Side-chain replacements in a nanobody against ComD

A loop lysine stood out at this site on ComD, the histidine kinase of the Streptococcus competence regulon: in the starting model, acidic side chains from the nanobody's framework clasped its positive charge. No experiment stands behind these structures or binding outcomes; all are computed predictions.

The target sequence, possibly a single domain of the protein: MDQLTNPILASFLSNRIVGTRSAHIDITINISPKFGEVPLSDLDLYQLLQTSDKAVLKHLRPDTKIHSSYLQMDHSQLFVVELPVLTDSVSKDKELNDLVKTLPNVDYRVGFHEGYLIQIIEVFEPGY

The starting nanobody: EVQLVESGGGLVQAGGSLRLSCVASGITISDYGMAWYRQPPGNERDWVATILGDYTSYADSVKGRFTVSRDNAKNTLYLQMNSLEPEDTATYYCWDGYSDIWGQGTLVTVSS

Modelled complex:
């Protein structure tokens, strides 16, 4: 609870849970201990998370189970989405990639591992 | 029920090596991200390493010395610790990011 005092993150998570239940999509969200303040403006953070969700929509199938993790690293936070996919052909989403290029402290990667797409957005502290 | 059991800790001389294991039951570790944390005596639990599919990341204090890996057939997470220093003395925990469950921990003591 105290780890998620940012009202934009709290609102985003609430809207995400409501939307996924309406679409019959099972989603789990876990937040690591000591998850700190994200060094982005509220607008940039909202746009980033919303665009991140849009990037995974193209992979969704009925009864898909999505796992989302917010992880605290030494000098960054990770926003991770993991979901099962039918293809091992994974590439970066163009809209998300274009957004990330406008944010100097944000990195974006996508990978495939044992039937899962893994999308990672990493937000670095200034100077790292 | 999800359970995580750490093992492999012990007493080791500075410069030595240990491999920690975390055996998971109730989940398939290849489906979710997992991490190692450590708690030095009298201190808070600190992040050590994370593995997410093929992605790995390490705390600055252990980078280049520790390697996280997993064996999906054995449902086991590993931490290979090389070039150990007295500052690495801690109880080491594995963490399952899906269920937010911790193991009981395994103690590593590094003597000078």
């Amino acid at each position: 609870m105290d780890q998620l005092t940012n009202p934009i993150l709290a609102s985003f998570l609430s809207n995400r849970i409501v939307g996924t239940r309406s679409a019959h999509i099972d989603i789990t969200i876990n937040i690591s201990p000591k998850f700190g303040e994200v060094p982005l403006s509220d607008l940039d953070l909202y746009q980033l998370l919303q665009t991140s969700d849009k990037a995974v929509l193209k992979h969704l199938r009925p009864d898909t189970k999505i796992h989302s993790s917010y992880l605290q690293m030494d000098h960054s936070q990770l926003f991770v989405v993991e979901l099962p996919v039918l293809t091992d052909s994974v590439s970066k989403d163009k809209e998300l990639n274009d957004l990330v290029k406008t944010l100097p402290n944000v990195d974006y990667r996508v990978g495939f591992h044992e039937g899962y797409l893994i999308q990672i957005i990493e937000v670095f502290e200034p100077g790292y | 029920e999800v359970q995580l059991v750490e093992s492999g800790g012990g007493l080791v001389q500075a410069g030595g090596s240990l491999r920690l294991s975390c055996v998971a039951s109730g989940i398939t570790i290849s489906d979710y991200g997992m991490a190692w944390y450590r708690q030095p005596p009298g201190n808070e639990r600190d992040w050590v390493a994370t593995i997410l599919g093929d992605y790995t990341s390490y705390a600055d204090s252990v980078k280049g010395r520790f390697t996280v890996s997993r064996d999906n057939a054995k449902n086991t997470l590993y931490l290979q610790m090389n070039s150990l220093e007295p500052e690495d003395t801690a109880t080491y925990y594995c963490w399952d990011g899906y269920s937010d469950i911790w193991g009981q921990g395994t103690l590593v003591t590094v003597s000078s």

Numbering is sequential along each chain and follows no antibody scheme. The lysine was target K34, salt-bridged to binder E44 and D46 and hydrogen-bonded through the backbone with binder R45. Also in the framework, W47 lay against target M73 and D74, and W102 against target P33. In CDR1, D31 met target Y116 and Y32 met target H67. CDR2 set L52 and Y55 on a largely hydrophobic patch of the target's strands, while CDR3 contributed W95, Y98 and backbone hydrogen bonds with target N30. This was the initial working design, meaning the best so far, on which each trial was built and against which it was judged.

1. For G53H+Y55E, predicted binding weakened relative to the working design. In CDR2, Y55 had rested on target L78, R109 and I120 and hydrogen-bonded to target E122, while G53 had grazed target H113 and I118. The variant could not be placed reliably. Glutamate plausibly gave up aromatic packing and brought negative charge toward target E122, although the histidine may also have contributed.

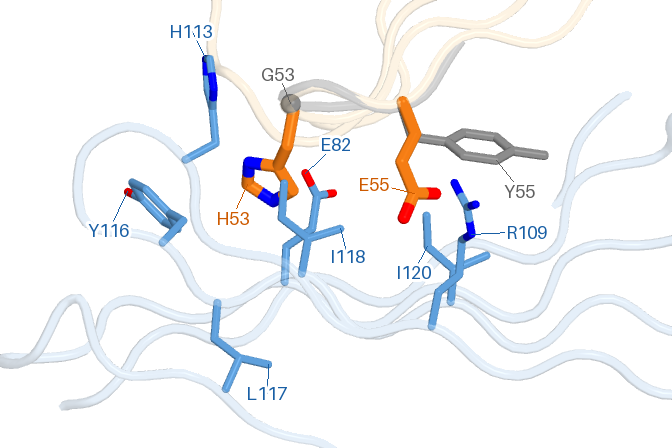
G53H+Y55E overlaid on the earlier pose near target R109, H113, I118 and I120, with old side chains gray, new ones orange and target residues blue. Here and below, any dashes link polar atoms that lie close in one sampled model; the discussion ignores those that don't recur across predictions.

2. With G33Q+Y55L+S99F installed, the nanobody was predicted to be an inferior binder. G33 in CDR1 had only brushed target E82, as had S99 in CDR3 with target N30. Leucine kept binder position 55 hydrophobic but lacked tyrosine's reach and hydroxyl. With no dependable pose, that loss could not be separated from the added bulk at the other positions.

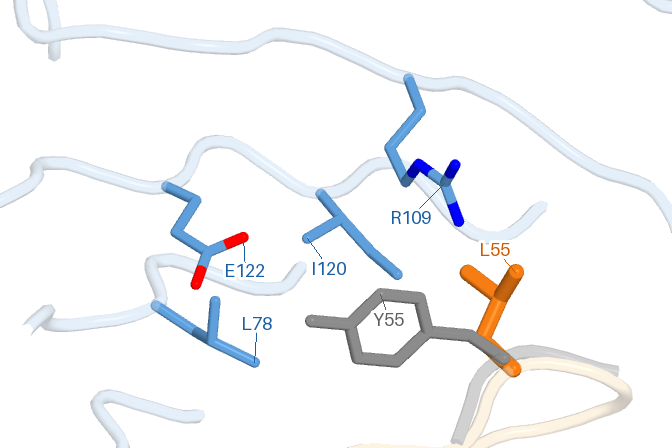
Y55L overlaid on the earlier pose beside target L78, R109, I120 and E122.

3. The variant Y32W+D100G gave a predicted loss of affinity. Binder Y32 had leaned on target H67, and D100 in CDR3 had skimmed target N30. The new arrangement was uncertain. An indole may have been too large for the tyrosine's space, or glycine may have loosened CDR3.

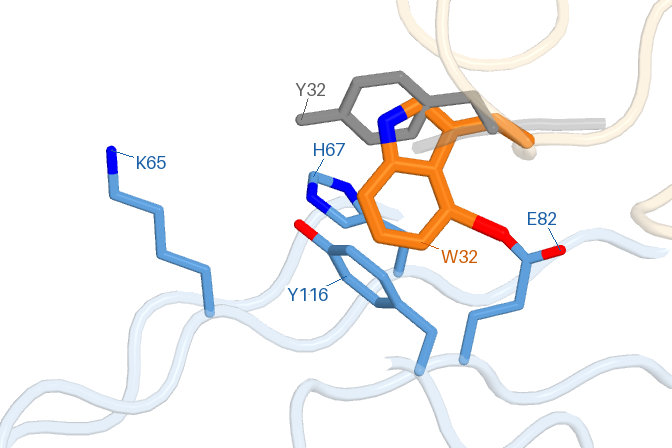
Y32W with target K65, H67, E82 and Y116.

4. Binding was modelled for T28D+G33S, and the pair hurt it. Both lay in CDR1, where T28 had no lasting contact with ComD and G33 only a marginal one with target E82. Such sparse contacts did not explain the result, and the variant yielded no trustworthy pose.

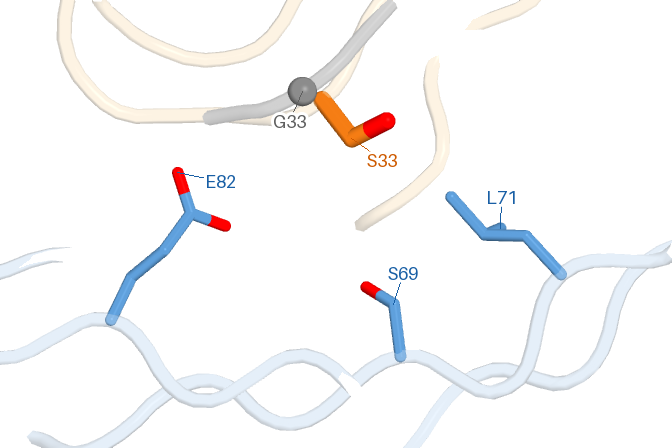
G33S superimposed on the earlier pose near target S69, L71 and E82.

5. For T50A+Y98N, computed binding fell below that of the working design. Binder T50 had sat against target M73, and Y98 against target T28 and H67, with a backbone hydrogen bond to target N30. Both replacements shortened packing side chains, so lost surface was a reasonable explanation, though the new contacts could not be established.

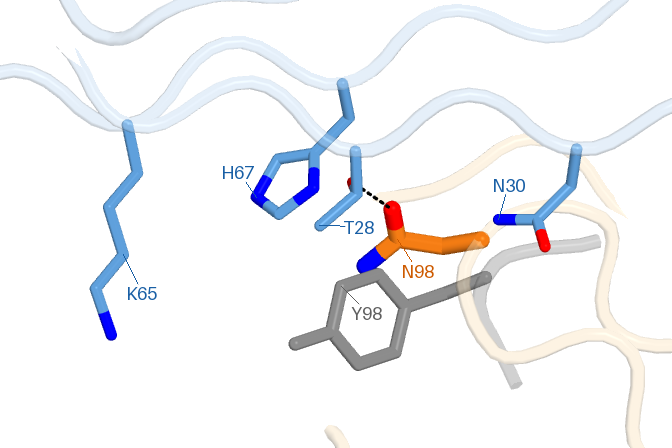
Y98N with target T28, N30, K65 and H67.

6. Carrying G53T+W95L, the nanobody was expected to bind less well. W95 in CDR3 had covered target S32 and L71, a span that leucine might not fill. Threonine also put a branched side chain into CDR2, where glycine had just reached target H113 and I118. No reliable geometry emerged to distinguish these effects.

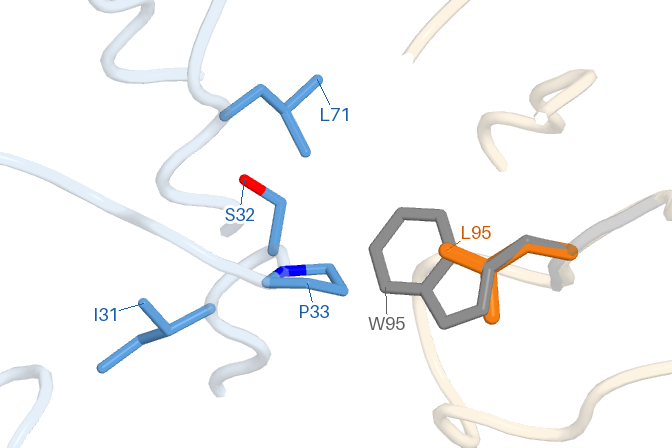
W95L overlaid on the earlier pose beside target I31, S32, P33 and L71.

7. The variant A59R+W95A lost predicted affinity. Binder A59 had lightly touched target D74, so arginine could in principle have found an acidic partner, but the pose was too uncertain to show one. Alanine removed the ring that had lain on target S32 and L71. Together with trial 6, this suggested a need for bulk at binder position 95.

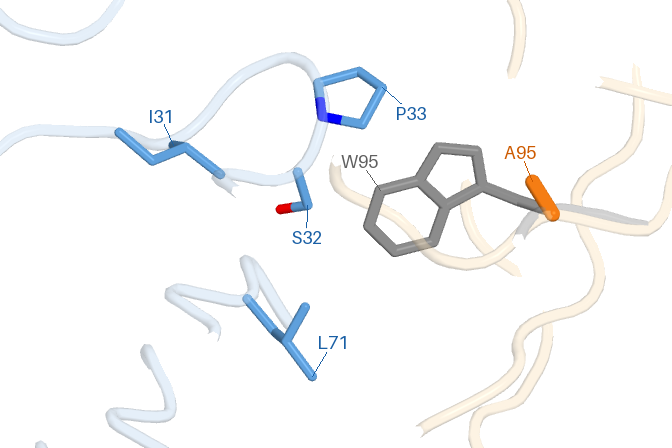
W95A superimposed on the earlier pose near target I31, S32, P33 and L71.

8. Binding was computed for G53N+Y55E, which impaired it. As in trial 1, an acid replaced the tyrosine that had bonded to target E122, and the complex was poorly defined. Using asparagine instead of histidine at binder position 53 brought no rescue, consistent with a cost from the glutamate, from losing glycine, or both.

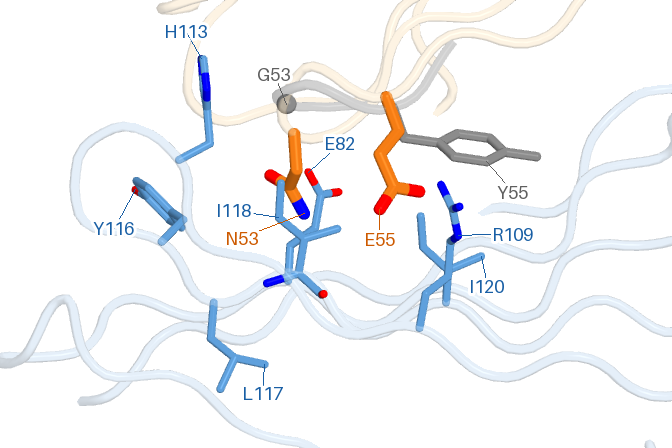
G53N+Y55E overlaid on the earlier pose among target R109, H113, I118 and I120.

9. For D54L+D100Y, the prediction was weaker binding than the working design's. These binder aspartates had been at the fringe of the interface, D54 by target H113 and D100 by target N30. Larger, more hydrophobic side chains produced no convincing pose, and the faint original contacts offered little explanation.

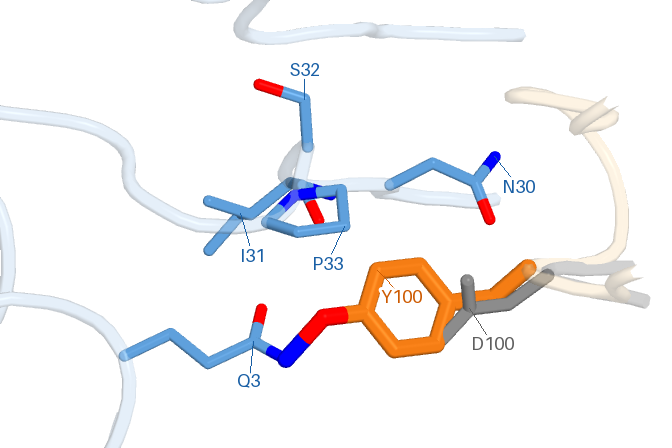
D100Y with target Q3, N30, S32 and P33.

10. With G33S+S57D in place, the model indicated a poorer binder. Binder G33 had grazed target E82, and S57 in CDR2 had grazed target M73. The variant's placement was unresolved. A carboxylate beside methionine could be costly to desolvate, but its effect was not isolated from that of the new serine.

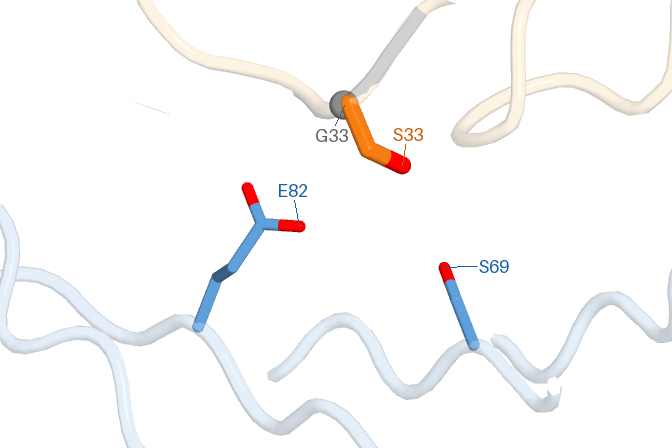
G33S with target S69 and E82.

11. The variant Y32K+Y98D showed a predicted drop in affinity. Both binder tyrosines had pressed against target H67, one from CDR1 and the other from CDR3. Exchanging their rings for charged groups probably stripped packing from that histidine, although no secure pose confirmed it.

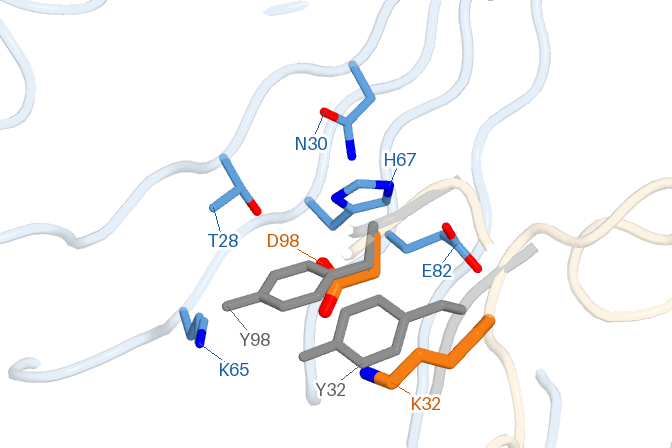
Y32K+Y98D overlaid on the earlier pose near target T28, N30, H67 and E82.

12. Binding was evaluated for G53R+S57D, which hurt it in the prediction. Arginine introduced a long, charged chain where binder G53 had brushed target H113 and I118, and aspartate again replaced the serine near target M73. Crowding or poorly accommodated charge were both plausible, but the new contacts remained unknown.

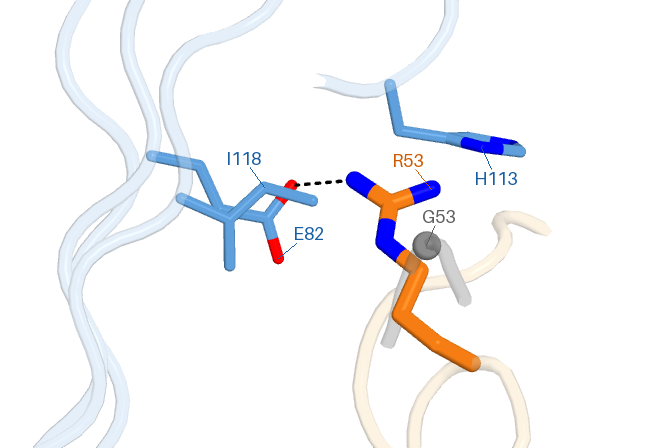
G53R with target E82, H113 and I118.

13. For D54E+Y98W, modelled binding weakened against the working design. Both were conservative replacements, lengthening the acid near target H113 and enlarging the ring that had lain on target T28 and H67. Even so, the variant had no well-defined pose, and the contacts did not reveal which replacement was responsible.

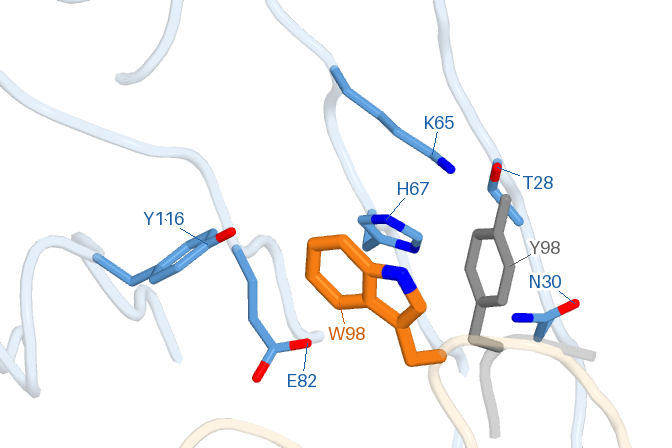
Y98W with target T28, N30, H67, E82 and Y116.

14. With Y32H+S99D installed, the nanobody was predicted to be a far superior binder. Whereas binder Y32 had rested on target H67, H32 hydrogen-bonded to target E82 and lay against target Y116. Binder D99, like the serine before it, hardly reached target N30. Elsewhere, binder L52 exchanged target L71 for I118 and I120, binder Y55 added packing against target E122, and binder D31 left target Y116. A compact ring able to donate a hydrogen bond seemed well suited to a neighbouring acid and aromatic, though the histidine was not tested alone. Both replacements entered the working design.

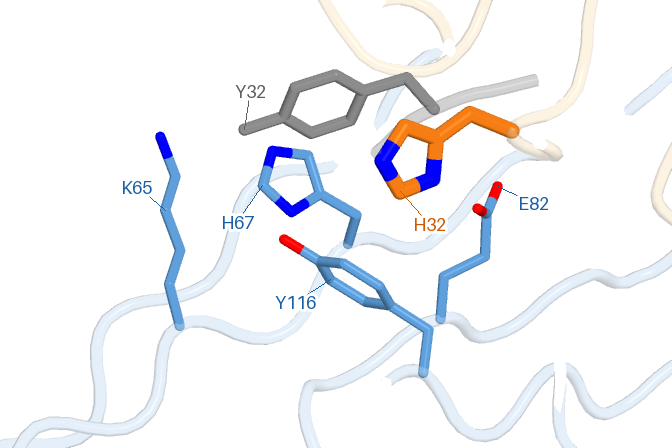
Y32H with target K65, H67, E82 and Y116.

15. The variant D31Q+Y55G gave a large predicted loss of affinity. Binder D31 had by now settled against target H113 and E114, so a neutral glutamine might have eased repulsion from that glutamate. Glycine, however, deleted the binder ring that had covered target L78, I120 and E122, along with its hydrogen bond to the last. No credible pose remained. Losing Y55 seemed the likelier cause, in keeping with trials 1, 2 and 8.

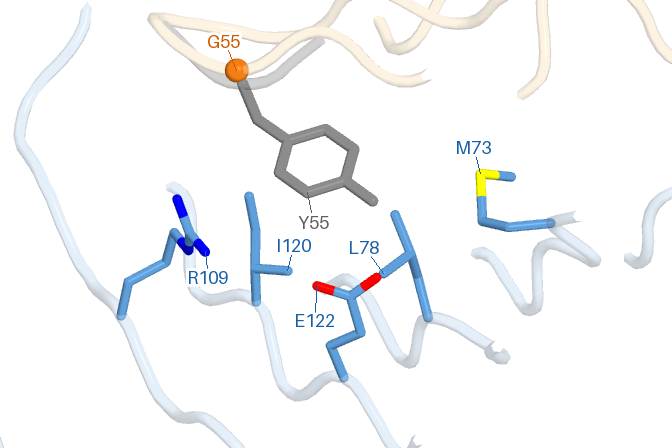
Y55G overlaid on the earlier pose beside target L78, R109, I120 and E122.

16. Binding was modelled for D31E+T56I, and the pair helped it. Binder D31 had lain on target H113 and close to the like charge of target E114; the longer E31 lay on target Y116 instead. Binder S30 gained a backbone hydrogen bond with target H113 and traded its hydrogen bond to target E114 for packing, while binder H32 lost its contacts with target E82 and Y116. Position 56 in CDR2 made no persistent contact as either residue. Relief of repulsion was a plausible explanation, although an indirect effect of isoleucine could not be excluded. Both replacements were carried forward.

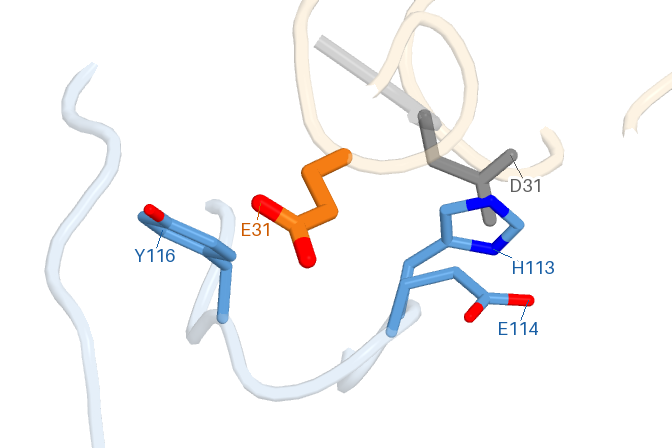
D31E with target H113, E114 and Y116.

17. For W95S+Y98N, predicted binding was far weaker than the working design's. Binder W95 had still covered target S32 and L71, while Y98 had come to lie across target H67, E82 and Y116, hydrogen-bonding to that histidine and, through the backbone, to target N30. The variant could not be positioned with any certainty. Small polar side chains presumably could not replace the broad surfaces of these CDR3 rings.

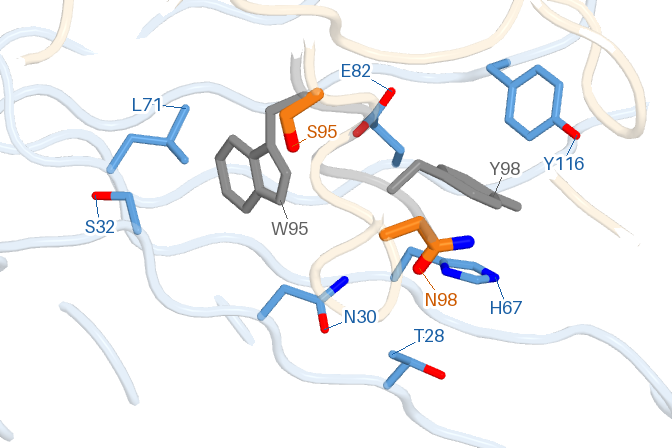
W95S+Y98N superimposed on the earlier pose among target S32, H67, L71, E82 and Y116.

18. With G33S+S57D installed on the updated working design, the prediction was an inferior binder. Binder G33 had formed a backbone hydrogen bond with target E82, whereas S33 only skimmed target S69 and E82. Binder S57 had brushed target M73, whereas D57 sat near the like charge of target E122. New packing of binder T50 on target M73 and binder L52 on target I118 apparently did not offset the lost bond and likely repulsion. The pair was not kept.

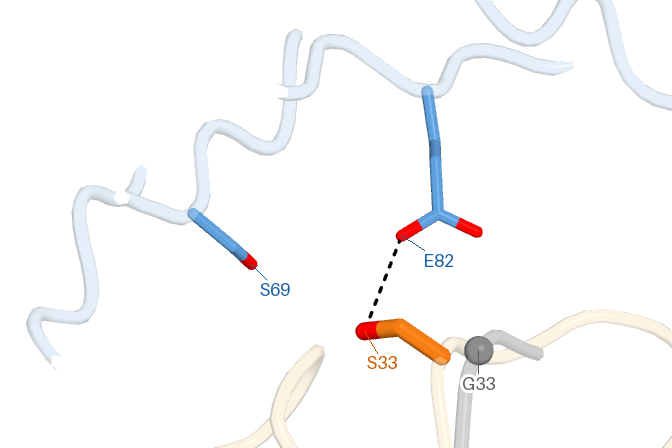
G33S beside target S69 and E82.

19. The variant G33S+S57Y+Y98W gave a predicted gain in affinity. Here binder S33 hydrogen-bonded to target E82, replacing glycine's backbone bond. Binder Y57 went well beyond serine's glancing contact, lying on target M73 and L78 and hydrogen-bonding to target R109. Binder W98 kept the tyrosine's packing and backbone bond but exchanged a hydrogen bond to target H67 for one to target E82. Among other shifts, binder L52 regained target L71 and binder D54 bonded to target H113, while binder Y55 lost target L78 and its bond to target E122. Because G33S and Y98W had each appeared in poorer variants, Y57 was a tempting explanation, but partners and backgrounds differed. All three were retained.

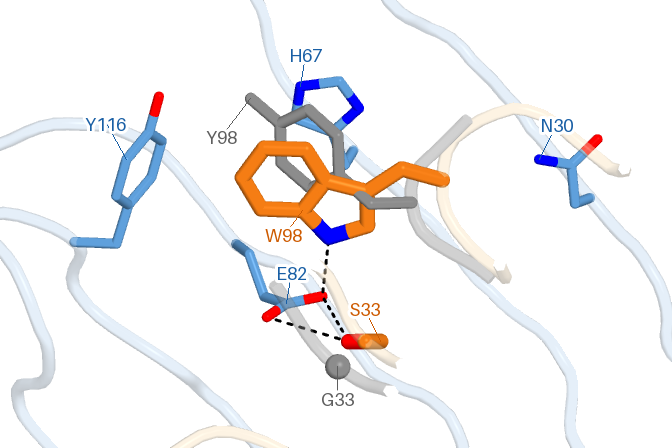
G33S+Y98W with target N30, H67, E82 and Y116.

The best design overall came from trial 19 and carried D31E+Y32H+G33S+T56I+S57Y+Y98W+S99D. Its interface was modelled with confidence, and it was predicted to bind far better than the starting nanobody.

Its sequence: EVQLVESGGGLVQAGGSLRLSCVASGITISEHSMAWYRQPPGNERDWVATILGDYIYYADSVKGRFTVSRDNAKNTLYLQMNSLEPEDTATYYCWDGWDDIWGQGTLVTVSS

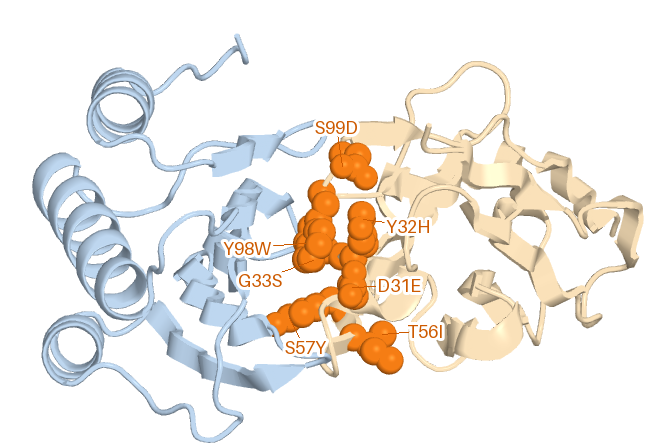
The whole final complex, with the target pale blue, the binder pale orange and side chains that differ from the start as orange spheres.

The predictions favored a binder that spread large, mostly aromatic side chains over the ComD strands. In CDR2, that meant L52 on target L71 and V80, Y55 on target R109 and I120, and Y57 on target M73 and L78. In CDR3, it meant W95 on target S32 and L71, and an aromatic at position 98 across target H67, E82 and Y116. Hydrogen-bond donors, binder S33 and W98, suited target E82 in the final combination, and binder E31 lay on target Y116. Binder H32, I56 and D99 arrived in favorable pairs but had no firm final contacts. The framework's acids at target K34 and its tryptophans at target P33 and M73 were present at both start and finish, though never varied.

The predictions disfavored variants that removed the rings at binder positions 55, 95 or 98, or put an acid at binder position 55 or 57, near target E122. Every variant that replaced binder G53 also fared worse. Since replacements always came in groups, these preferences were inferences, but together they favored broad aromatic cover, donors facing target E82, and negative charge kept away from target E114 and E122.